# Design review: a minibinder for FliS

The target is FliS, a bacterial flagellar secretion chaperone.

Target sequence: MSQYNPYQTYTQVQVETSDQKKLILMVYDAAARFCREARSAMDRGDVNGKGYAIQRAYDAIAELRKSLNMEAGGEVASSLNKLYAFLGHQLTLANLNNDREVLDSVLTVLTDLRGTWAQAFEKEEAILR

Starting binder: NISEEIKKVKEEFGKLINEFVEKLGESDSEKQKKILSLLAKAIKALIMLIAQGDSEEALKKGKKELEEIKKEYKEEQ

Modelled complex:
Amino acid sequence: MSQYNPYQTYTQVQVETSDQKKLILMVYDAAARFCREARSAMDRGDVNGKGYAIQRAYDAIAELRKSLNMEAGGEVASSLNKLYAFLGHQLTLANLNNDREVLDSVLTVLTDLRGTWAQAFEKEEAILR
Amino acid sequence: NISEEIKKVKEEFGKLINEFVEKLGESDSEKQKKILSLLAKAIKALIMLIAQGDSEEALKKGKKELEEIKKEYKEEQ
Repeated sequence: MSQYNPYQTYTQVQVETSDQKKLILMVYDAAARFCREARSAMDRGDVNGKGYAIQRAYDAIAELRKSLNMEAGGEVASSLNKLYAFLGHQLTLANLNNDREVLDSVLTVLTDLRGTWAQAFEKEEAILR
Repeated sequence: NISEEIKKVKEEFGKLINEFVEKLGESDSEKQKKILSLLAKAIKALIMLIAQGDSEEALKKGKKELEEIKKEYKEEQ
């Protein structure tokens, strides 16, 4: 019987699941916050502020990517790895081209994934009850 | 059995996701928005399929979502 749950995608240690689930969601929230800061800087012509915020968003996505458990995460980890690579590339293009729409698309995906992980964590907890 | 059928659905999601990633690299910005939406939907569906555990309900929902995404993708072609 599979003991797999979506949390295994981001960790190799299952016994500390509650705090580590919170950390994953916090990194998503940070990435989204930096995208919004970059958008604000872009809208007011603050080139340095835009570049800094985009670098911080990029680093948050890289942290999510590095945290993937490719051996235990199966198709989800492989899919997320590809998506995160694409989002990081899009952040670079948004910065280079001052492209607000590309930045907004990254923000939307991050927000959607954050919500999905929150739901998945809730469903896993309900099963364990 | 149910677990083998769910594994096949997960594999189909993986193949679809790979195709969407390739299309993103080939597409202009308008098509990229549509393909990115489909990619996000596929990944979300796969996450939820895994989170629900191996059951007939999970299999039915996973297959339905897979077919809906495939249909939407064909309409964008």

Every structure and every effect on binding described here is a computed prediction, and none has been measured.

## 1. Variant p.Glu11Tyr

The change p.Glu11Tyr is predicted to be harmless, ranking about level with the starting design. Glu11, in the binder's first helix, only grazes the target's Glu75, and tyrosine finds no lasting partner. The position seems too peripheral for an aromatic ring to add anything. The starting design remains the incumbent.

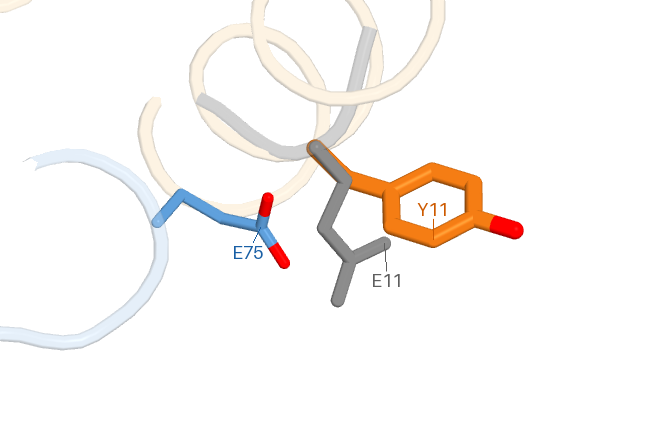
p.Glu11Tyr beside the target's Glu75, with the old side chain gray, the new one orange and target residues blue. In every panel, a dashed line is a polar contact in that particular model; the text follows the consensus of the predictions, so the two can differ.

## 2. Variant p.Phe20Met/p.Lys71Glu

With p.Phe20Met/p.Lys71Glu, the binder is more likely to bind, by the model. Neither position 20 in its first helix nor position 71 in its third has a steady contact with the target, before or after. The contacts therefore do not explain the gain, and neither change can be credited alone. Both are carried forward in the new incumbent.

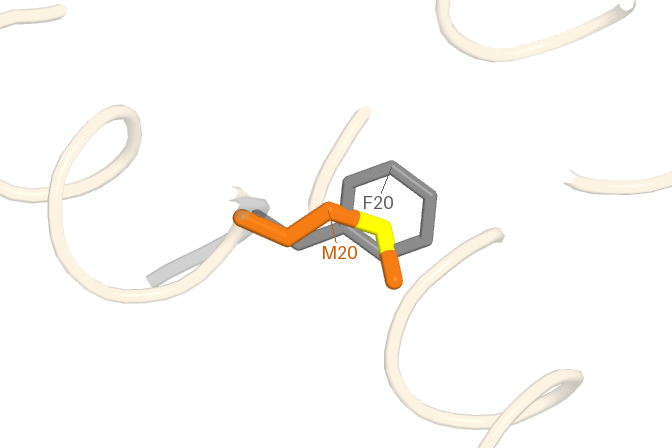
p.Phe20Met, with no target residue near enough to draw.

## 3. Variant p.Ala51Trp

The change p.Ala51Trp is predicted to be severely damaging and is dropped. Ala51, in the binder's second helix, rests against the target's Ala120, whereas the tryptophan variant has no reliably predicted placement. Two alanines let helices approach closely, and a large indole ring probably prevents that.

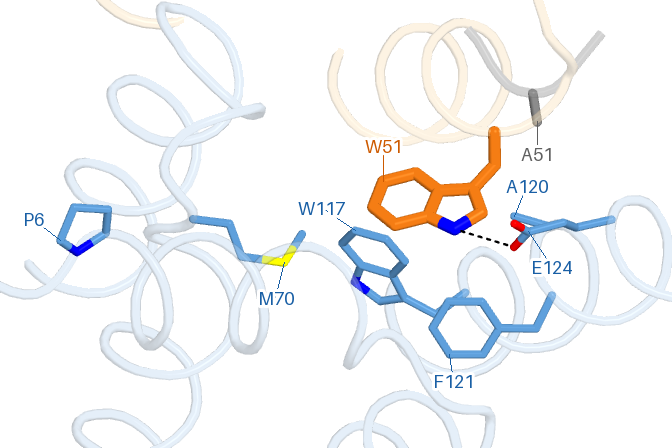
p.Ala51Trp among the target's Pro6, Met70, Trp117, Ala120, Phe121 and Glu124.

## 4. Variant p.Ile47Met

The p.Ile47Met variant comes out far behind in the prediction. The binder's Ile47 lies against the target's Thr116 and Trp117 from the second helix, and with methionine the model cannot settle on a complex. Both side chains are hydrophobic, so the site may need isoleucine's compact, branched shape. Ile47 stays.

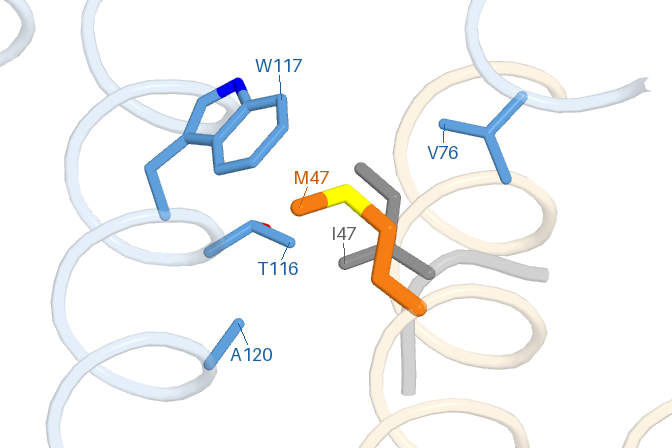
p.Ile47Met with the target's Val76, Thr116, Trp117 and Ala120.

## 5. Variant p.Leu39Arg/p.Ile50Leu

Together, p.Leu39Arg/p.Ile50Leu rank far lower and are discarded. In the incumbent's second helix, Leu39 meets the target's Leu83, and Ile50 meets its Tyr4 and Val76. The variant yields no trustworthy arrangement. A charge beside Leu83 could be costly, as could a different branching pattern beside Val76, but the two effects cannot be separated.

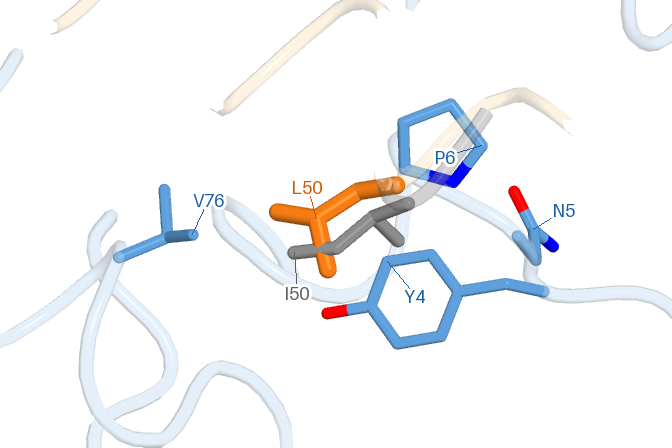
p.Ile50Leu near the target's Tyr4, Asn5, Pro6 and Val76.

## 6. Variant p.Leu36Gln

The model finds p.Leu36Gln less likely to bind. Leu36, in the binder's second helix, fits against a hydrophobic patch formed by the target's Phe86, Leu87 and Val109. Glutamine keeps Phe86 and Val109, loses Leu87 and hydrogen-bonds to the target's Ser105. That bond apparently does not repay the cost of putting a polar amide on a greasy surface, and leucine is retained.

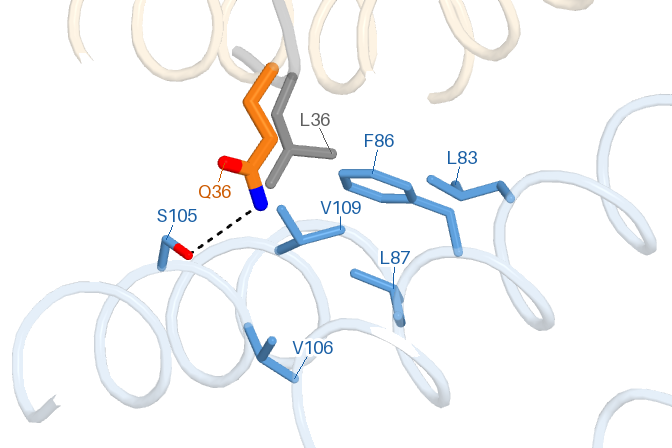
p.Leu36Gln amid the target's Leu83, Phe86, Leu87, Ser105, Val106 and Val109.

## 7. Variant p.Ile43Thr

The change p.Ile43Thr is predicted to be harmful. From the middle of the second helix, the binder's Ile43 covers the target's Ser79, Leu80 and Leu83, while threonine touches only its Leu113. The binder's Ala40, Leu46 and Met48 also lose touch with the target's Val109, Glu75 and Lys123, respectively. A smaller, more polar residue seems to unsettle the fit along the helix, so the incumbent stands.

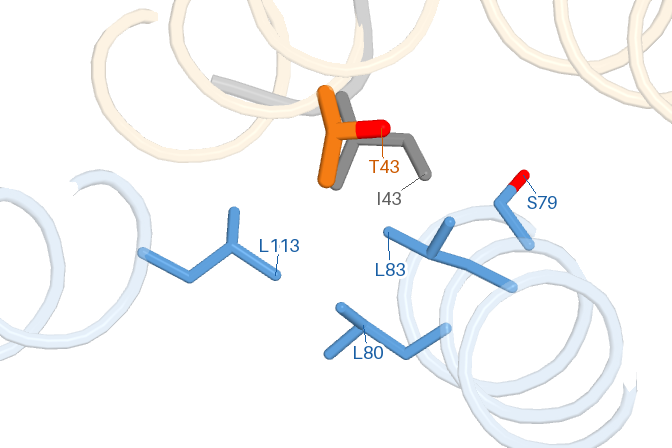
p.Ile43Thr with the target's Ser79, Leu80, Leu83 and Leu113.

## 8. Variant p.Leu36Arg/p.Ala40Ile

The pair p.Leu36Arg/p.Ala40Ile is much less likely to bind, by the model, and is not kept. The binder's Leu36 normally contacts the target's Phe86, Leu87 and Val109, and Ala40, one turn along, shares Val109. With both replaced, no dependable complex emerges. Arginine on that patch fits the dislike of polarity suggested by variant 6, although isoleucine may also crowd Val109.

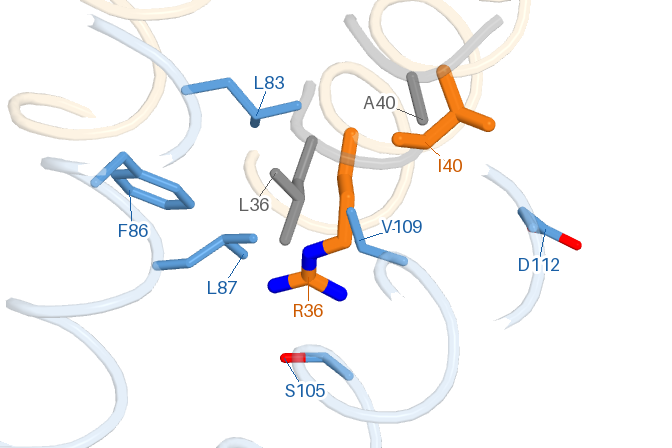
p.Leu36Arg/p.Ala40Ile facing the target's Leu83, Phe86, Leu87, Ser105, Val109 and Asp112.

## 9. Variant p.Ile50Val

The p.Ile50Val variant comes out far ahead in the prediction and becomes the incumbent. Late in the binder's second helix, Ile50 touches the target's Tyr4 and Val76, while valine keeps only Val76. Valine has the same branching with one carbon fewer, which may relieve crowding near the target's N-terminus. A lost contact need not mean a poorer fit.

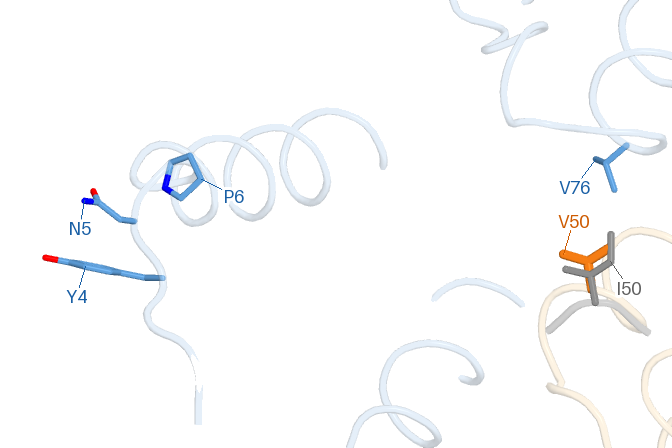
p.Ile50Val near the target's Tyr4, Asn5, Pro6 and Val76.

## 10. Variant p.Asn18Asp

The change p.Asn18Asp is predicted to be tolerated, with essentially no shift in rank. Asn18, in the binder's first helix, hydrogen-bonds to the target's Lys82, and aspartate turns this into a salt bridge. Either side chain offers the lysine an oxygen, which may be all it needs. The incumbent keeps asparagine.

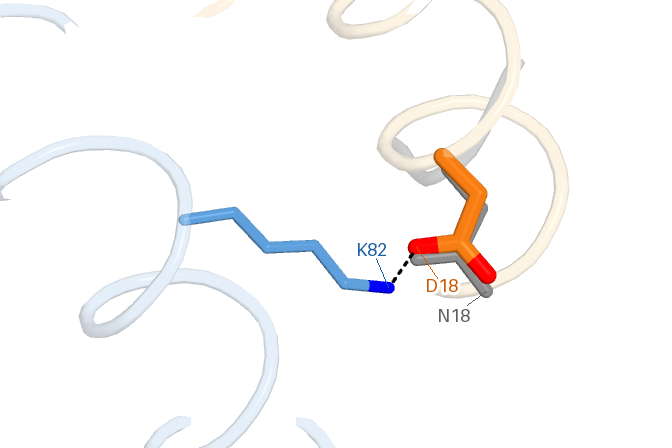
p.Asn18Asp opposite the target's Lys82.

## 11. Variant p.Gln32Tyr/p.Met48Thr

Combining p.Gln32Tyr/p.Met48Thr is predicted to be very harmful. Near opposite ends of the binder's second helix, Gln32 leans on the target's Phe86, and Met48 spans its Thr116, Gln119, Ala120 and Lys123. The variant cannot be placed with confidence. Threonine may be too short or tyrosine too bulky, and neither is carried forward.

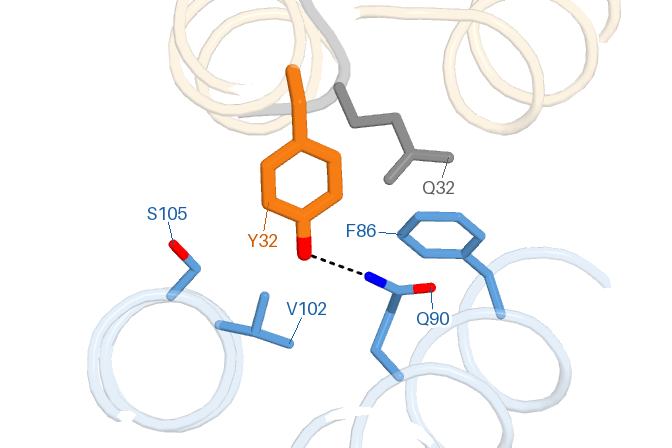
p.Gln32Tyr by the target's Phe86, Gln90, Val102 and Ser105.

## 12. Variant p.Asn18Ile

With p.Asn18Ile, the design ranks far lower. Isoleucine still touches the target's Lys82 but cannot accept the hydrogen bond that the binder's Asn18 receives from it. Since aspartate is tolerated here, the likely cause is that the lysine's charged tip loses its polar partner. Asn18 stays.

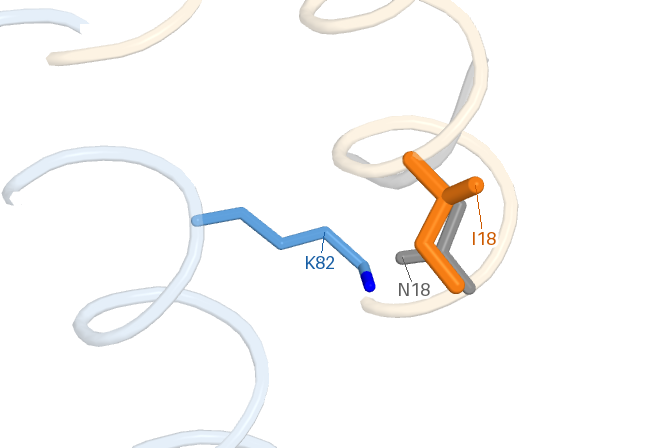
p.Asn18Ile against the target's Lys82.

## 13. Variant p.Met48Leu

The change p.Met48Leu is predicted to be strongly damaging and is set aside. Like the binder's Met48, leucine contacts the target's Thr116, Gln119 and Ala120, but it no longer reaches Lys123. Methionine's long, flexible chain seems better suited to lying along this helix. Threonine in variant 11 is shorter still, which fits that reading.

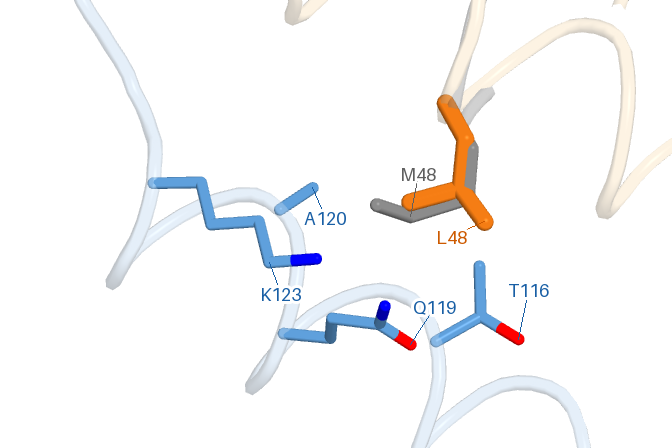
p.Met48Leu along the target's Thr116, Gln119, Ala120 and Lys123.

## 14. Variant p.Lys10Glu

The change p.Lys10Glu is predicted to be advantageous and joins the incumbent. Position 10, in the binder's first helix, only brushes the target's Glu75 with either residue, while the binder's Ala51 gains a contact with the target's Pro6. Local charge pairing would favor lysine, so the benefit is probably indirect, and the contacts give no clear cause.

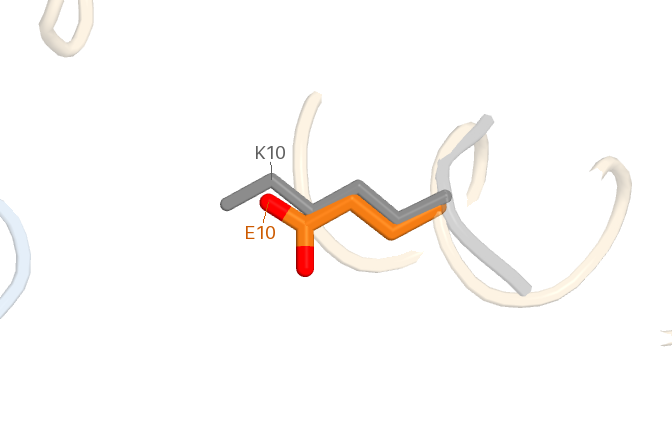
p.Lys10Glu, with no target residue within drawing range.

## 15. Variant p.Val21Ile/p.Leu24Ala

The pair p.Val21Ile/p.Leu24Ala ranks about level with the incumbent, which stays. In the binder's first helix, Val21 touches the target's Lys82, and isoleucine extends this to Leu83 and Phe86. Alanine at 24 keeps leucine's contact with Phe86.

Elsewhere, the binder's Gln32 gains a hydrogen bond to the target's Gln90, its Ile47 reaches Val76, and its Ile43 trades Ser79 for Leu113. Its Lys33 loses a salt bridge to the target's Glu101, and its Leu36 leaves Val109. These gains and losses appear to cancel.

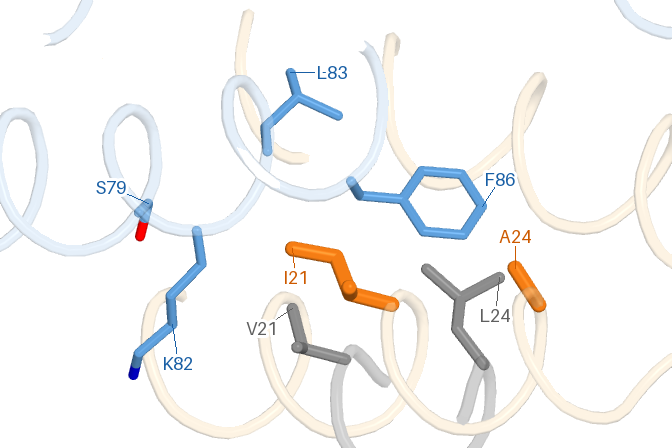
p.Val21Ile/p.Leu24Ala beside the target's Ser79, Lys82, Leu83 and Phe86.

## 16. Variant p.Ala51Ile

By the model, p.Ala51Ile is far less likely to bind. Isoleucine keeps alanine's contacts with the target's Pro6 and Ala120 and adds Lys123, and the binder's Ile47 gains Val76. However, the binder's Met48 loses the target's Thr116 and Ala120, and its Gln52 loses Lys123. As with tryptophan, extra bulk probably wedges the helices apart, so Ala51 remains.

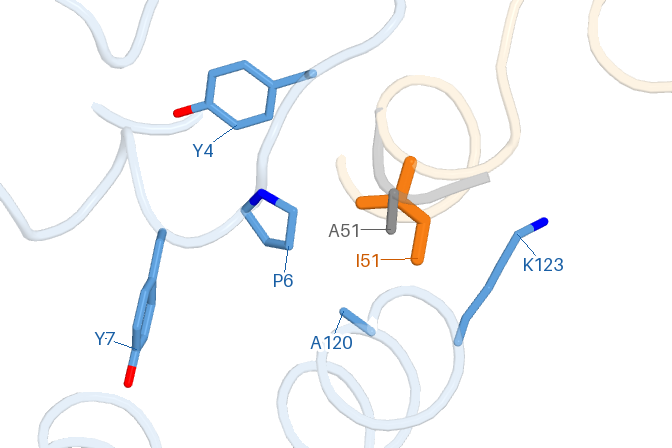
p.Ala51Ile among the target's Tyr4, Pro6, Tyr7, Ala120 and Lys123.

## 17. Variant p.Gln32Leu

The p.Gln32Leu variant comes out behind in the prediction and is not adopted. The binder's Gln32 now just skims the target's Phe86 and Gln90, whereas leucine settles against Phe86 alone. The contacts do not clearly account for the decline, though this edge of the interface may suit a polar side chain.

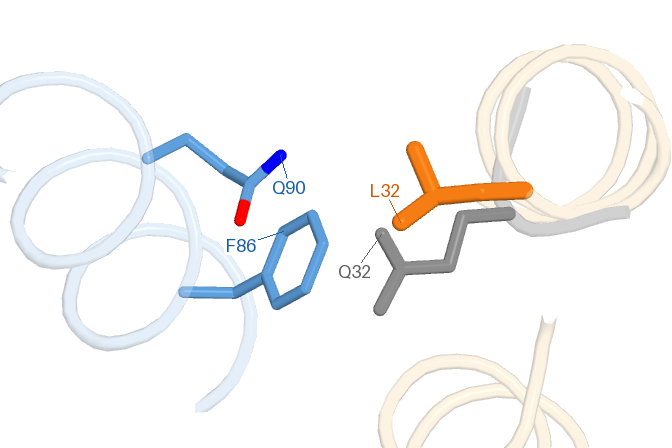
p.Gln32Leu next to the target's Phe86 and Gln90.

## 18. Variant p.Asn18Ile

Made on the incumbent that carries Glu10, p.Asn18Ile again ranks far lower and is dropped. The binder's Asn18 both rests against the target's Lys82 and hydrogen-bonds to it, and isoleucine preserves only the packing. The binder's Ala51 also loses the target's Pro6. The repeat supports the inference that Lys82 needs a polar partner.

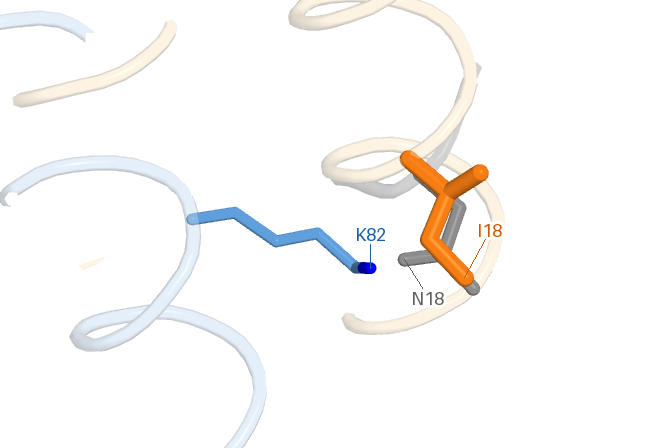
p.Asn18Ile alongside the target's Lys82.

## 19. Variant p.Val21Ile/p.Ala51Ile

The pair p.Val21Ile/p.Ala51Ile is predicted to be highly damaging, leaving the incumbent in place. The binder's Ile21 touches the target's Lys82 just as valine does, while its Ile51 keeps Ala120 but exchanges Pro6 for Lys123. Its Ile47 gains Val76 and its Met48 loses Thr116, as in variant 16. There p.Ala51Ile alone causes a large drop, making it the probable cause here.

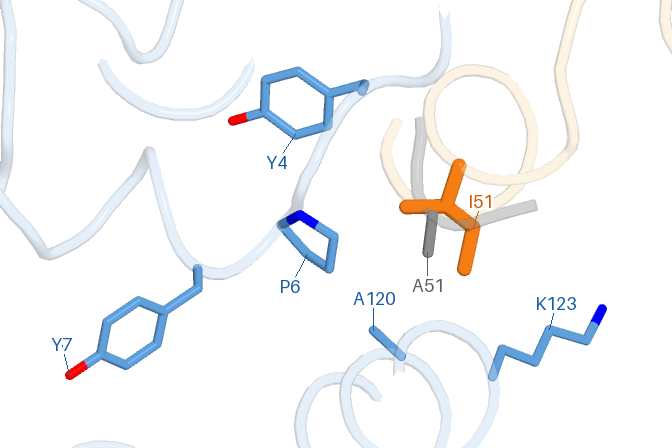
p.Ala51Ile near the target's Tyr4, Pro6, Tyr7, Ala120 and Lys123.

## The final design and what FliS wants

The best design overall carries p.Lys10Glu/p.Phe20Met/p.Ile50Val/p.Lys71Glu. It ranks far higher than the start, and its interface is confidently predicted.

Final binder: NISEEIKKVEEEFGKLINEMVEKLGESDSEKQKKILSLLAKAIKALIMLVAQGDSEEALKKGKKELEEIKEEYKEEQ

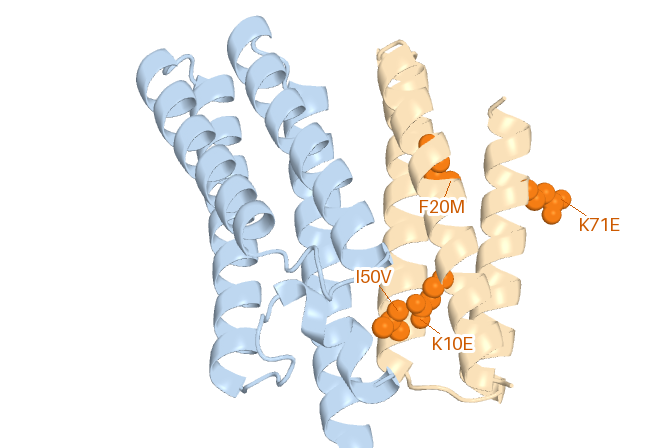
The final complex, with the target pale blue, the binder pale orange and side chains that differ from the start as orange spheres.

The predictions favor a closely fitted, mostly hydrophobic face on the binder's second helix. It needs leucine at 36 against the target's Phe86 and Val109, isoleucine at 43 against Ser79, Leu80 and Leu83, and isoleucine at 47 against Thr116 and Trp117. Methionine at 48 supplies the reach from the target's Thr116 to Lys123. The end of this face should stay small, with valine at 50 on the target's Val76 and alanine at 51 by its Pro6 and Ala120.

Around that core, the model prefers asparagine or aspartate at binder position 18 for the target's Lys82, and glutamine over leucine at 32. The binder's Lys33 pairs with the target's Glu101, though its value is not tested alone. Glu10 and the Met20/Glu71 pair are worth keeping, even without an evident mechanism.

The changes to avoid, by these predictions, are polar residues at binder positions 36 and 43, bulk at 51 and a hydrophobic residue at 18. Even conservative swaps, methionine at 47 or leucine at 48, are expected to be costly, so shape appears to matter here as much as hydrophobicity.